The target is immunity protein 50 of a polymorphic toxin system from Flavobacteriaceae, or possibly one domain of it. The binding site consists mainly of two stretches of β-strand, with hydrophobic side chains among many charged ones, bordered by loops and helices. The binder is a 73-residue minibinder. All structures and effects described here come from computation rather than measurement, and may not reflect real binding.

Target sequence: MNEPIIIEELGLIYGRDAIFLDKIEFDETHSVKLIGEFNGSLCENVNNEKDKYIPYEISFKGILEFKMTEVDFYNDKNYISSFEKVIDSERISEFKNLYDGDIKVKDSHEHFIFHTYDDVIEIIACEFKLTLKTLHNNI

Starting binder sequence: MKRRKRQKKIIFKYFDEDKGEYIELTYSFKELKKYYPKIKELLLKNGLDLEVEFIEDDDDDYEILELNFIFLN

Backbone model:
Amino acid sequence: MNEPIIIEELGLIYGRDAIFLDKIEFDETHSVKLIGEFNGSLCENVNNEKDKYIPYEISFKGILEFKMTEVDFYNDKNYISSFEKVIDSERISEFKNLYDGDIKVKDSHEHFIFHTYDDVIEIIACEFKLTLKTLHNNI
Amino acid sequence: MKRRKRQKKIIFKYFDEDKGEYIELTYSFKELKKYYPKIKELLLKNGLDLEVEFIEDDDDDYEILELNFIFLN
């Protein structure tokens, strides 16, 4: 069961056409940054025509796993919002059951799903931070 | 499956002890496929366990089916 992640400025994000991904940045501190644009016309709370394309950066920290699957090979196409979290993640449970102790699962770890135009991104991480580069919303 | 994809870049940032500075490496998906063994070794040295499954077809636009990083402590 998946729940939408609500970003107040965006609301529900409708479909794969709403999120474009241009860059994926990894560093040695167990973080990843995704860089791209939202289609504001497909975001529930975006009301200004000037916000059709909203540049974003979203960073995830404390990452256990980053998985990118080409959209045509991803099976789940029925989602309420393009940014969601997995409740009772089977993948997190798999990490908890590893016997060698090299991978530590924290209570703060969440299983995020970020559906983009070409690829579905799944990240097991402790937190995220979304930055919107421009947003006009009231005009 | 012949849909034209957006061009994407994968960027790896790490501190190079020998140079005393941060290094930024940028690869297209095509470059990632071409240099995969060397990239995997480099990332593992820096704590990233990279696994990639490449699409085997005639069209370079579908080179990556699944990319998976497991982060080592």
């Amino acid at each position: 069961m998946n729940e939408p992640i609500i970003i107040e400025e965006l609301g529900l994000i409708y479909g794969r056409d709403a999120i474009f991904l241009d860059k994926i940045e990894f560093d040695e501190t167990h973080s990843v940054k995704l860089i791209g644009e939202f289609n504001g016309s497909l975001c529930e709370n975006v009301n200004n025509e000037k916000d059709k394309y909203i540049p974003y950066e979203i960073s995830f920290k404390g990452i256990l796993e980053f998985k990118m699957t080409e959209v045509d090979f991803y099976n789940d196409k029925n989602y309420i919002s393009s940014f969601e979290k997995v409740i009772d993640s089977e993948r997190i449970s798999e990490f908890k059951n590893l016997y060698d102790g090299d991978i530590k699962v924290k209570d703060s770890h969440e299983h995020f799903i970020f559906h983009t135009y070409d690829d579905v991104i799944e990240i097991i991480a402790c937190e995220f931070k979304l930055t919107l580069k421009t947003l006009h919303n009231n005009i | 499956m012949k849909r034209r994809k957006r061009q994407k870049k994968i960027i790896f940032k790490y501190f190079d002890e020998d140079k005393g500075e941060y290094i930024e490496l940028t690869y297209s998906f095509k470059e990632l496929k071409k240099y995969y063994p060397k990239i995997k070794e480099l990332l593992l040295k820096n704590g990233l366990d990279l696994e990639v499954e490449f699409i085997e077809d005639d069209d370079d636009d579908y080179e990556i089916l699944e990319l998976n990083f497991i982060f080592l402590n």

In the starting model, the binder's first strand pairs through its backbone with target D22 to E28, and its fourth strand with target L64 to E70. Its basic N-terminal loop lies near target D22, E70 and D118. Each step mutates the best design so far and is compared with it.

## Step 1: L67E

The complex formed with the L67E binder is likely looser than the starting one. Binder L67, in the fourth strand, packs against target F66 and M68. Glutamate keeps the backbone hydrogen bond to M68 but loses that packing, and binder E66 stops packing on target K67. A carboxylate is presumably a poor partner for this nonpolar patch, and leucine stays.

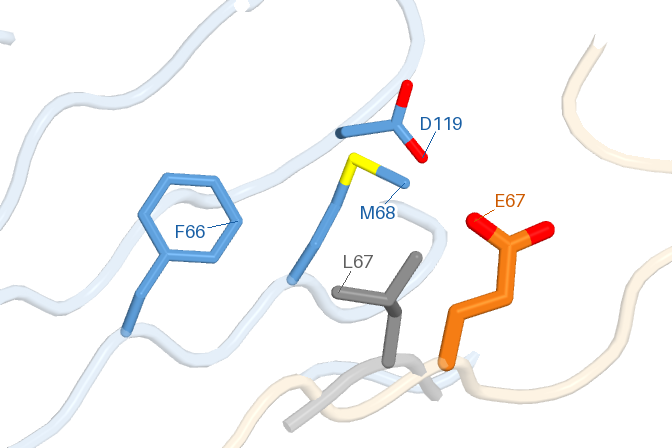
L67E, with the old side chain in gray, the new one in orange, and target F66, M68 and D119 in blue. Each close-up shows one of several predicted models, with close polar atoms joined by dashes; the discussion ignores those that don't recur across predictions.

## Step 2: E66Y and I70L

The variant with E66Y and I70L probably binds the target about equally well. Both positions lie in the fourth strand. Tyrosine still rests on target K67 but cannot form glutamate's salt bridge with it. Leucine packs on target E65 and F95, which isoleucine only grazes, and binder Y62 gains contact with target E70. The mutations may offset each other or may each matter little. Neither is kept.

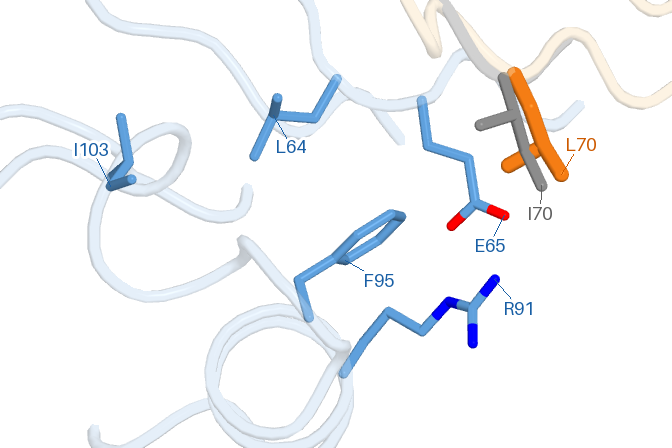
I70L with target L64, E65, R91, F95 and I103.

## Step 3: N46V

When N46V is applied, binding to the target should persist unchanged. Binder N46, in the first helix, only brushes target E28, and valine makes no lasting contact at all. There appears to be little to lose here, and the starting design remains the best so far.

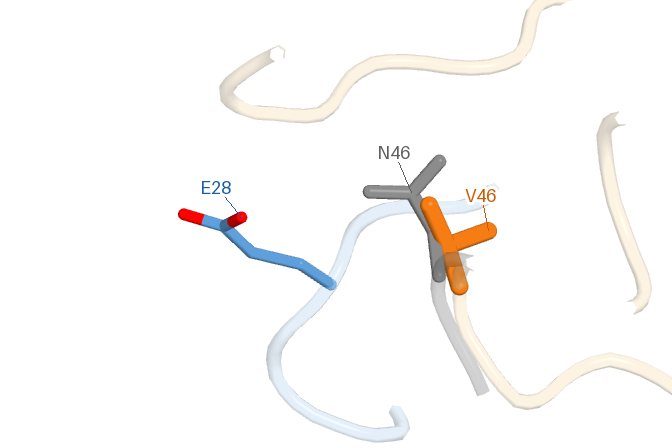
N46V with target E28.

## Step 4: N46H and L65K

As a result of N46H and L65K together, predicted affinity rises. Histidine reaches target E28, packing against it and forming a hydrogen bond. In the fourth strand, lysine preserves leucine's backbone hydrogen bond to target E70 and its packing on target F73, while adding a positive charge near an acidic residue. Either mutation could be responsible, and both are carried forward.

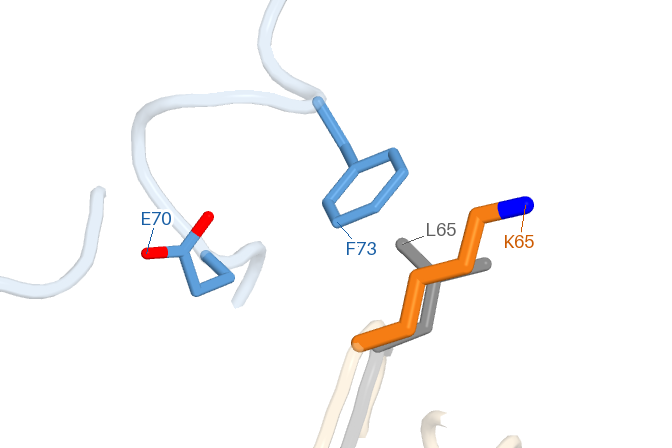
L65K with target E70 and F73.

## Step 5: E66V

Against the target, the E66V form is predicted to perform on a par with the best design so far. Valine packs on target K67 without the salt bridge, while binder Y62 picks up a hydrogen bond to target D119. As in step 2, the salt bridge seems dispensable, perhaps because water competes for both charges. Valine is not adopted.

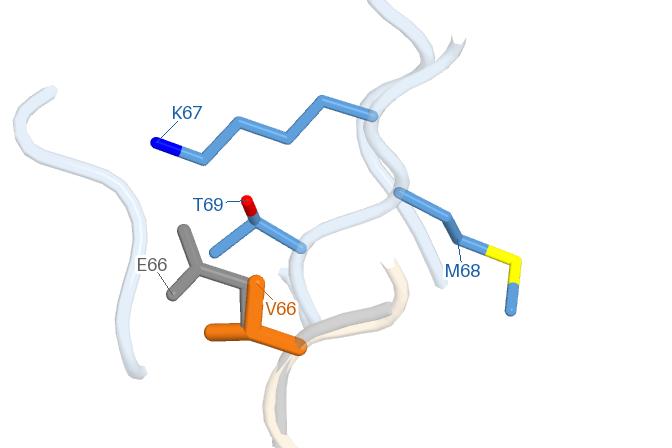
E66V with target K67, M68 and T69.

## Step 6: K65R

The complex bearing K65R is likely no tighter or looser than that of the best design so far. Arginine keeps the backbone bond to target E70 and the packing on target F73, although binder K8 and H46 lose packing on target D22 and E28, respectively. One long, basic side chain apparently substitutes for the other, and lysine stays.

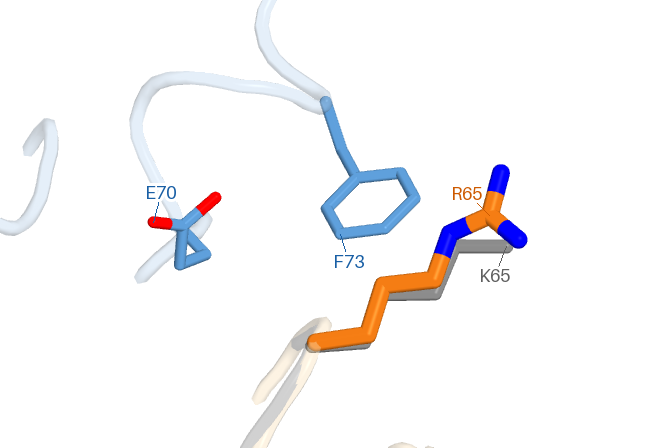
K65R with target E70 and F73.

## Step 7: F15W

The F15W variant probably binds about as well as the best design so far. This first-strand position hydrogen-bonds to target E28 through its backbone, which either residue can do. The larger ring adds no contact of its own, though binder F71 gains packing on target E65. The mutation is set aside.

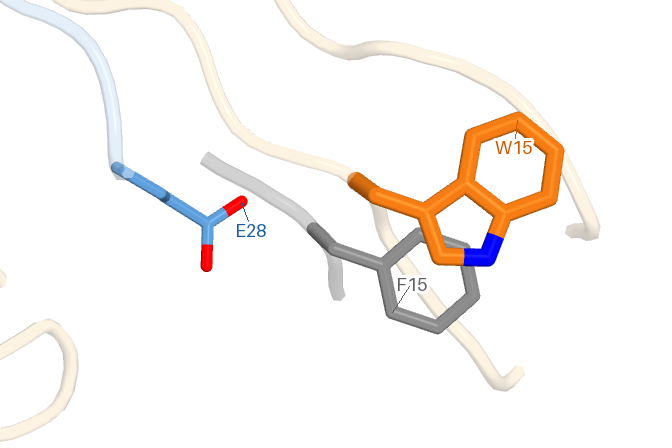
F15W with target E28.

## Step 8: E66Q

With E66Q applied, binding should hold steady. Glutamine has glutamate's shape without its charge, so it still packs on target K67 but trades the salt bridge for a hydrogen bond to target T69. The exchange seems even, and glutamate is retained.

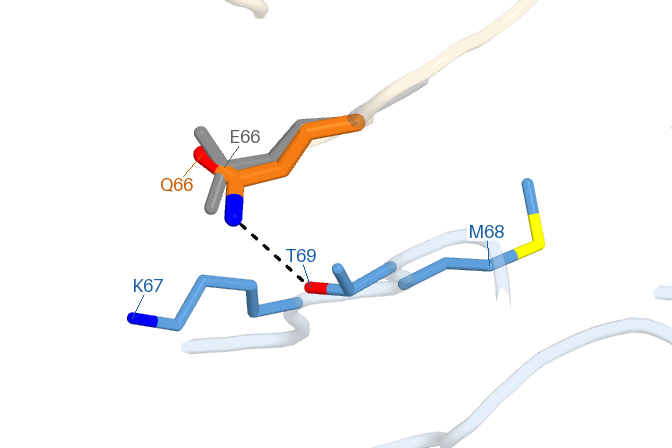
E66Q with target K67, M68 and T69.

## Step 9: I10D

I10D brings a large loss of predicted affinity. Binder I10, in the first strand, packs on target F26, whereas aspartate contacts target K23 instead. The binder's pose shifts: its K5 and K8 lose their contacts with target D118, and K8 also leaves target L21. New contacts from binder R4 to target Y117 and binder Y14 to target D27 do not compensate. Aspartate favors neither β-strands nor nonpolar surroundings, which plausibly explains the disruption. Isoleucine stays.

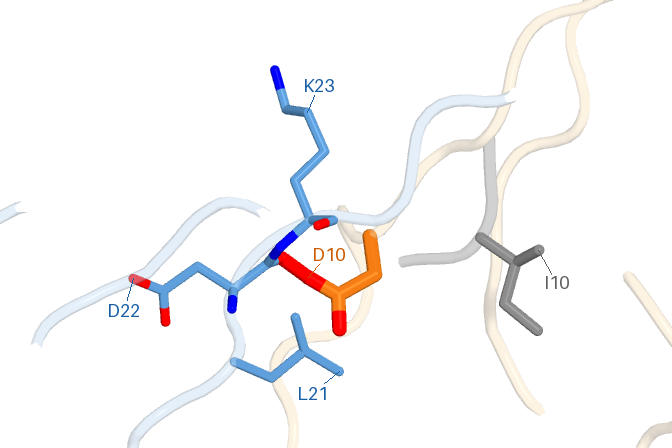
I10D with target L21, D22 and K23, the old binder superimposed on the new pose.

## Step 10: K65S

The K65S form is expected to perform worse than the best design so far. Serine still has the backbone bond to target E70 and touches target F73, and binder N68 gains packing on target K67, so the contacts do not explain the decline. Since arginine is tolerated, length or positive charge may matter here. Lysine is kept.

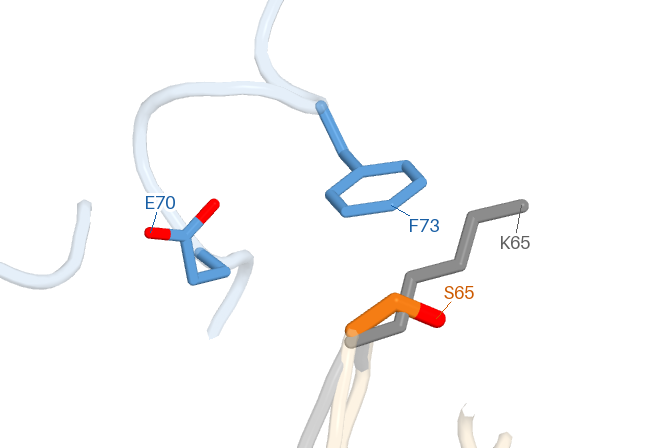
K65S with target E70 and F73.

## Step 11: L48M

The complex formed with the L48M binder is likely tighter than that of the best design so far. Binder L48, in the third strand, has no stable contact with the target. The longer, more flexible methionine packs on target E28, while binder H46 gives up its packing there and binder K13 gains a backbone hydrogen bond to the same residue. Better reach may help seat this end of the strand pair. L48M is carried forward.

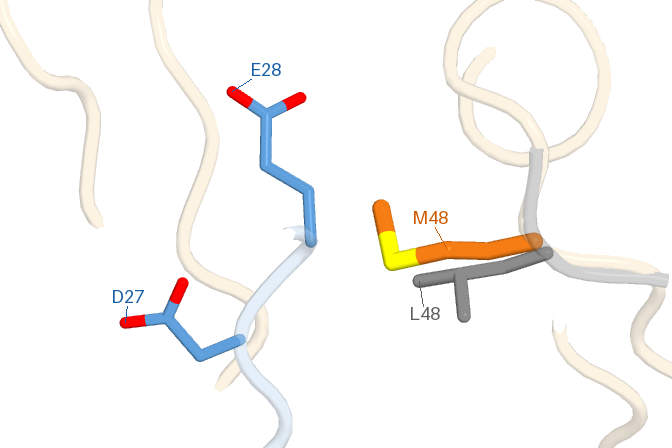
L48M with target D27 and E28.

## Step 12: K2R

The K2R variant probably binds neither better nor worse. Binder K2, in the N-terminal loop, makes no consistent contact, whereas arginine lies against target F20. Its flat guanidinium group suits an aromatic ring, but a contact from a presumably mobile chain end may be worth little. It is not kept.

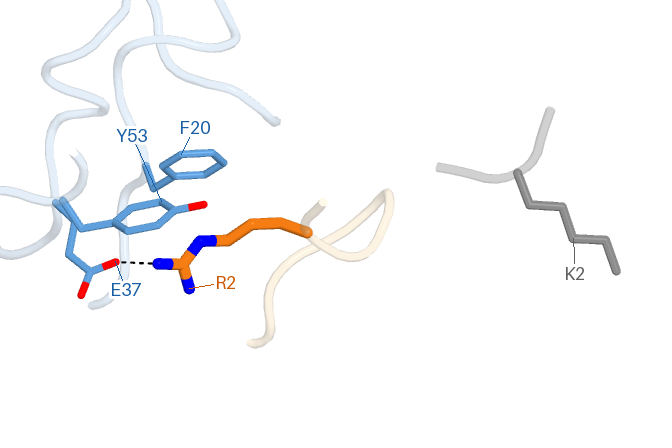
K2R with target F20, E37 and Y53, the old binder superimposed on the new pose.

## Step 13: K13D and H46Y

When K13D and H46Y are applied, binding should weaken. In the first strand, aspartate keeps the backbone bonds to target F26 and E28 and the packing on target D27, but replaces a salt bridge to target E25 with like charges side by side. Tyrosine loses histidine's hydrogen bond to target E28 and scarcely reaches it. Both changes look unfavorable, but their shares cannot be separated, and both are dropped.

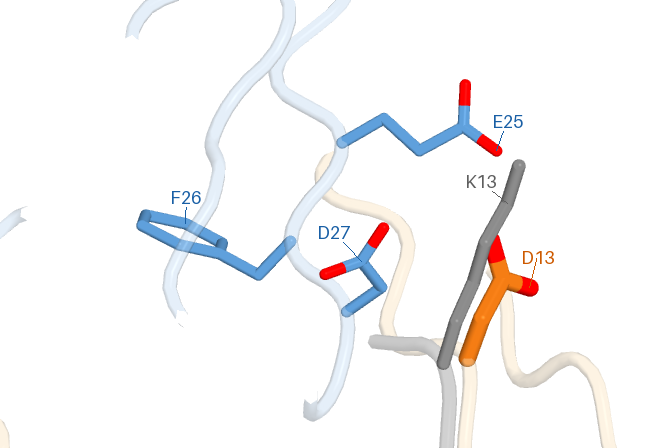
K13D with target E25, F26 and D27.

## Step 14: K5L and E66K

With K5L and E66K, predicted affinity is neither gained nor lost. In the N-terminal loop, leucine loses lysine's salt bridge to target E70 and its packing on E70 and target D118. The new binder K66 leaves the like-charged target K67 and rests on target T69. Other contacts reshuffle: binder K8 moves from target L21 and D22 toward D118, and binder L72 gains a backbone hydrogen bond to target K104. Such gains may balance the losses. Neither mutation is adopted.

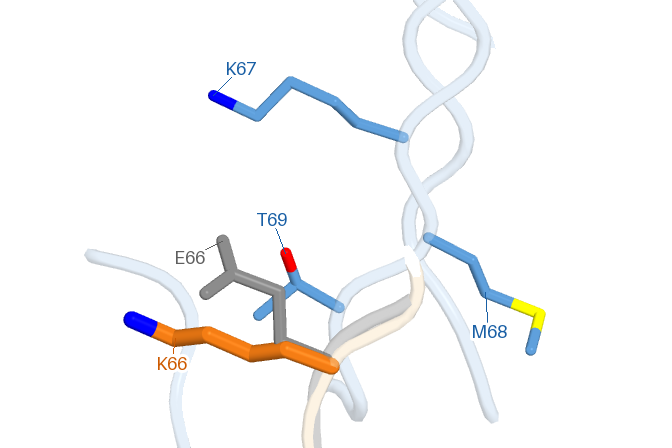
E66K with target K67, M68 and T69.

## Step 15: K8Q

Against the target, the K8Q form is predicted to fall short of the best design so far. Binder K8, just before the first strand, forms salt bridges with target D118 and D119. Glutamine keeps the packing on target L21 but offers the acidic pair only a hydrogen bond to D119. Binder K5 also loses its salt bridge to target E70, and binder R6 its packing on target F20. The positive charge seems to anchor the loop, so lysine stays.

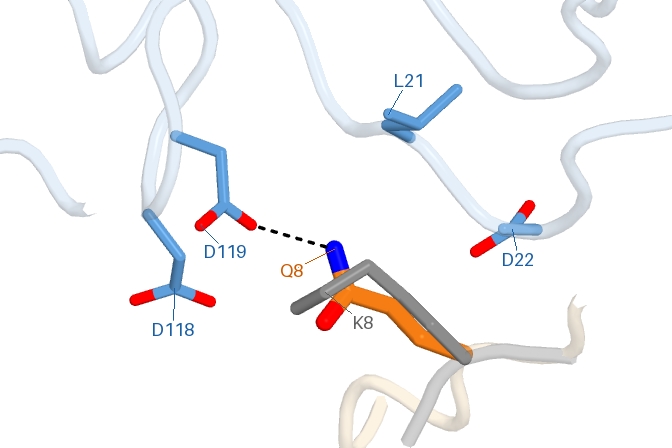
K8Q with target L21, D22, D118 and D119.

## Step 16: F69V

The complex bearing F69V is likely tighter than that of the best design so far. Binder F69, in the fourth strand, packs on target F26 and F66. Valine loses the packing on F66 but keeps the backbone bond to it and the contact with F26, while binder F71 now reaches target V32. A compact, β-branched side chain suits a strand and may let its neighbors settle closer. F69V is carried forward.

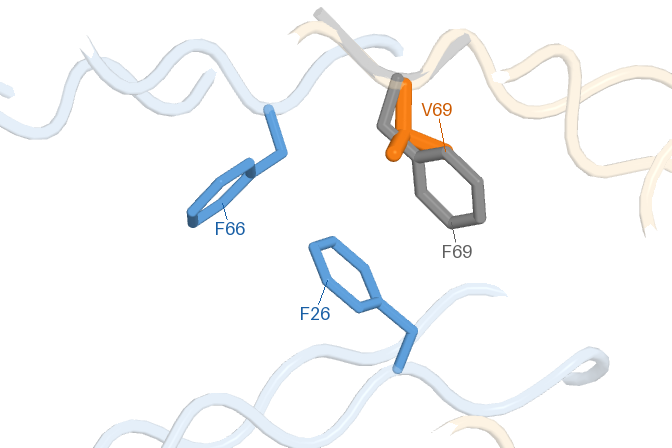
F69V with target F26 and F66.

## Step 17: K9E

The K9E variant probably binds about equally well. This first-strand residue keeps its backbone hydrogen bonds to target D22 and I24, and glutamate adds packing on target K23. Tolerance of a charge reversal suggests that the backbone does most of the work here. The mutation is not retained.

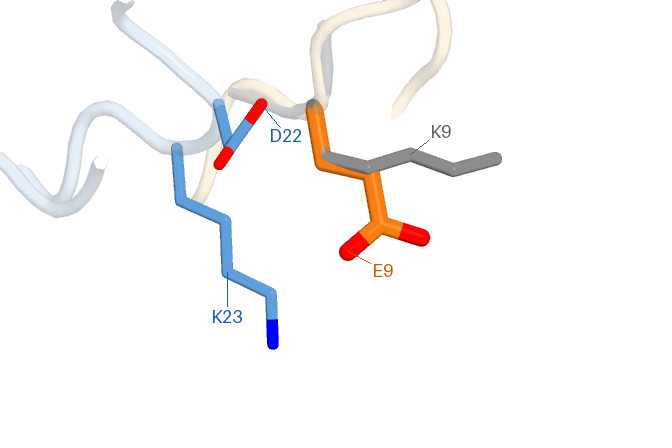
K9E with target D22 and K23.

## Step 18: V69K

When V69K is applied, binding should weaken sharply. Valine packs on target F26 and pairs with the backbone of target F66, but with lysine the prediction finds no reliable bound arrangement, so its contacts cannot be described. Phenylalanine and valine both fit here, suggesting that the problem is burying a charge among aromatic rings. Valine stays.

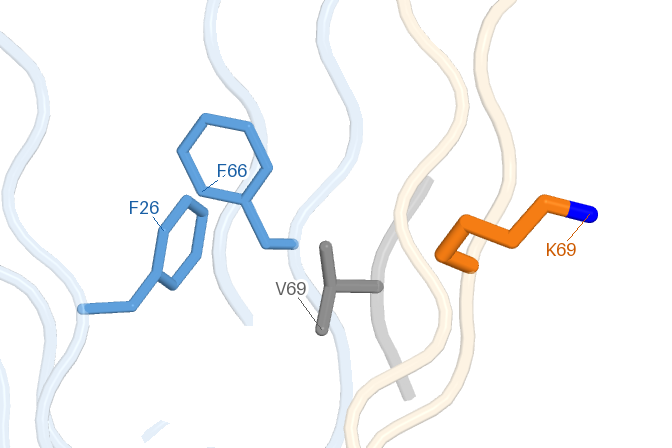
V69K with target F26 and F66.

## Step 19: F29I

As a result of F29I, predicted affinity stays about the same. Binder F29, in the first helix, packs on target M68, and the smaller isoleucine loses that contact. Binder K8 now packs on M68 while giving up its salt bridge to target D118, and may partly fill in for the ring. The mutation is not kept.

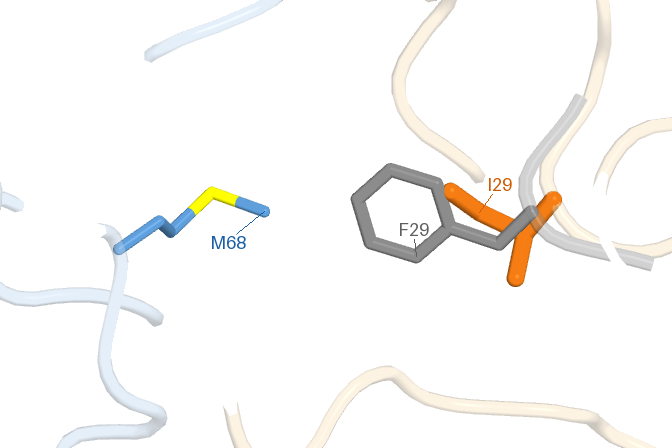
F29I with target M68.

## The final design

The best design overall is the one from step 16, carrying N46H, L48M, L65K and F69V. It is predicted to bind far better than the starting design, with a confidently modelled interface.

Final binder sequence: MKRRKRQKKIIFKYFDEDKGEYIELTYSFKELKKYYPKIKELLLKHGMDLEVEFIEDDDDDYEIKELNVIFLN

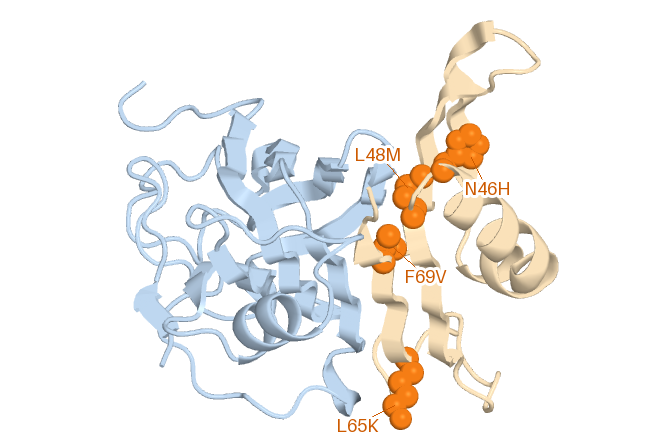
The final complex, with the target in pale blue, the binder in pale orange, and side chains that differ from the start as orange spheres.

## What this target wants

The predictions favor a binder that pairs a strand with each of the target's two stretches, D22 to E28 and L64 to E70, and covers target F26, F66 and M68 with hydrophobic side chains. That means isoleucine at binder position 10, leucine at 67 and valine at 69, where it does better than phenylalanine. Binder F12 and F71 also pack on target F26, but are never varied.

Around this core, the predictions favor lysine at binder position 8 for target D118 and D119, lysine or arginine at 65 beside target E70 and F73, and methionine at 48 to reach target E28. Lysine at 13, facing target E25, and histidine at 46, bonded to E28, also look useful, although their individual contributions remain uncertain. Binder positions 2, 9, 15, 29 and especially 66 tolerate the substitutions tried, so an extra contact does not by itself promise a gain.

Above all, the predictions argue against charged residues at binder positions 10, 67 and 69. They also disfavor removing the charge at 8, shortening 65 to serine and, less certainly, placing an acid opposite target E25.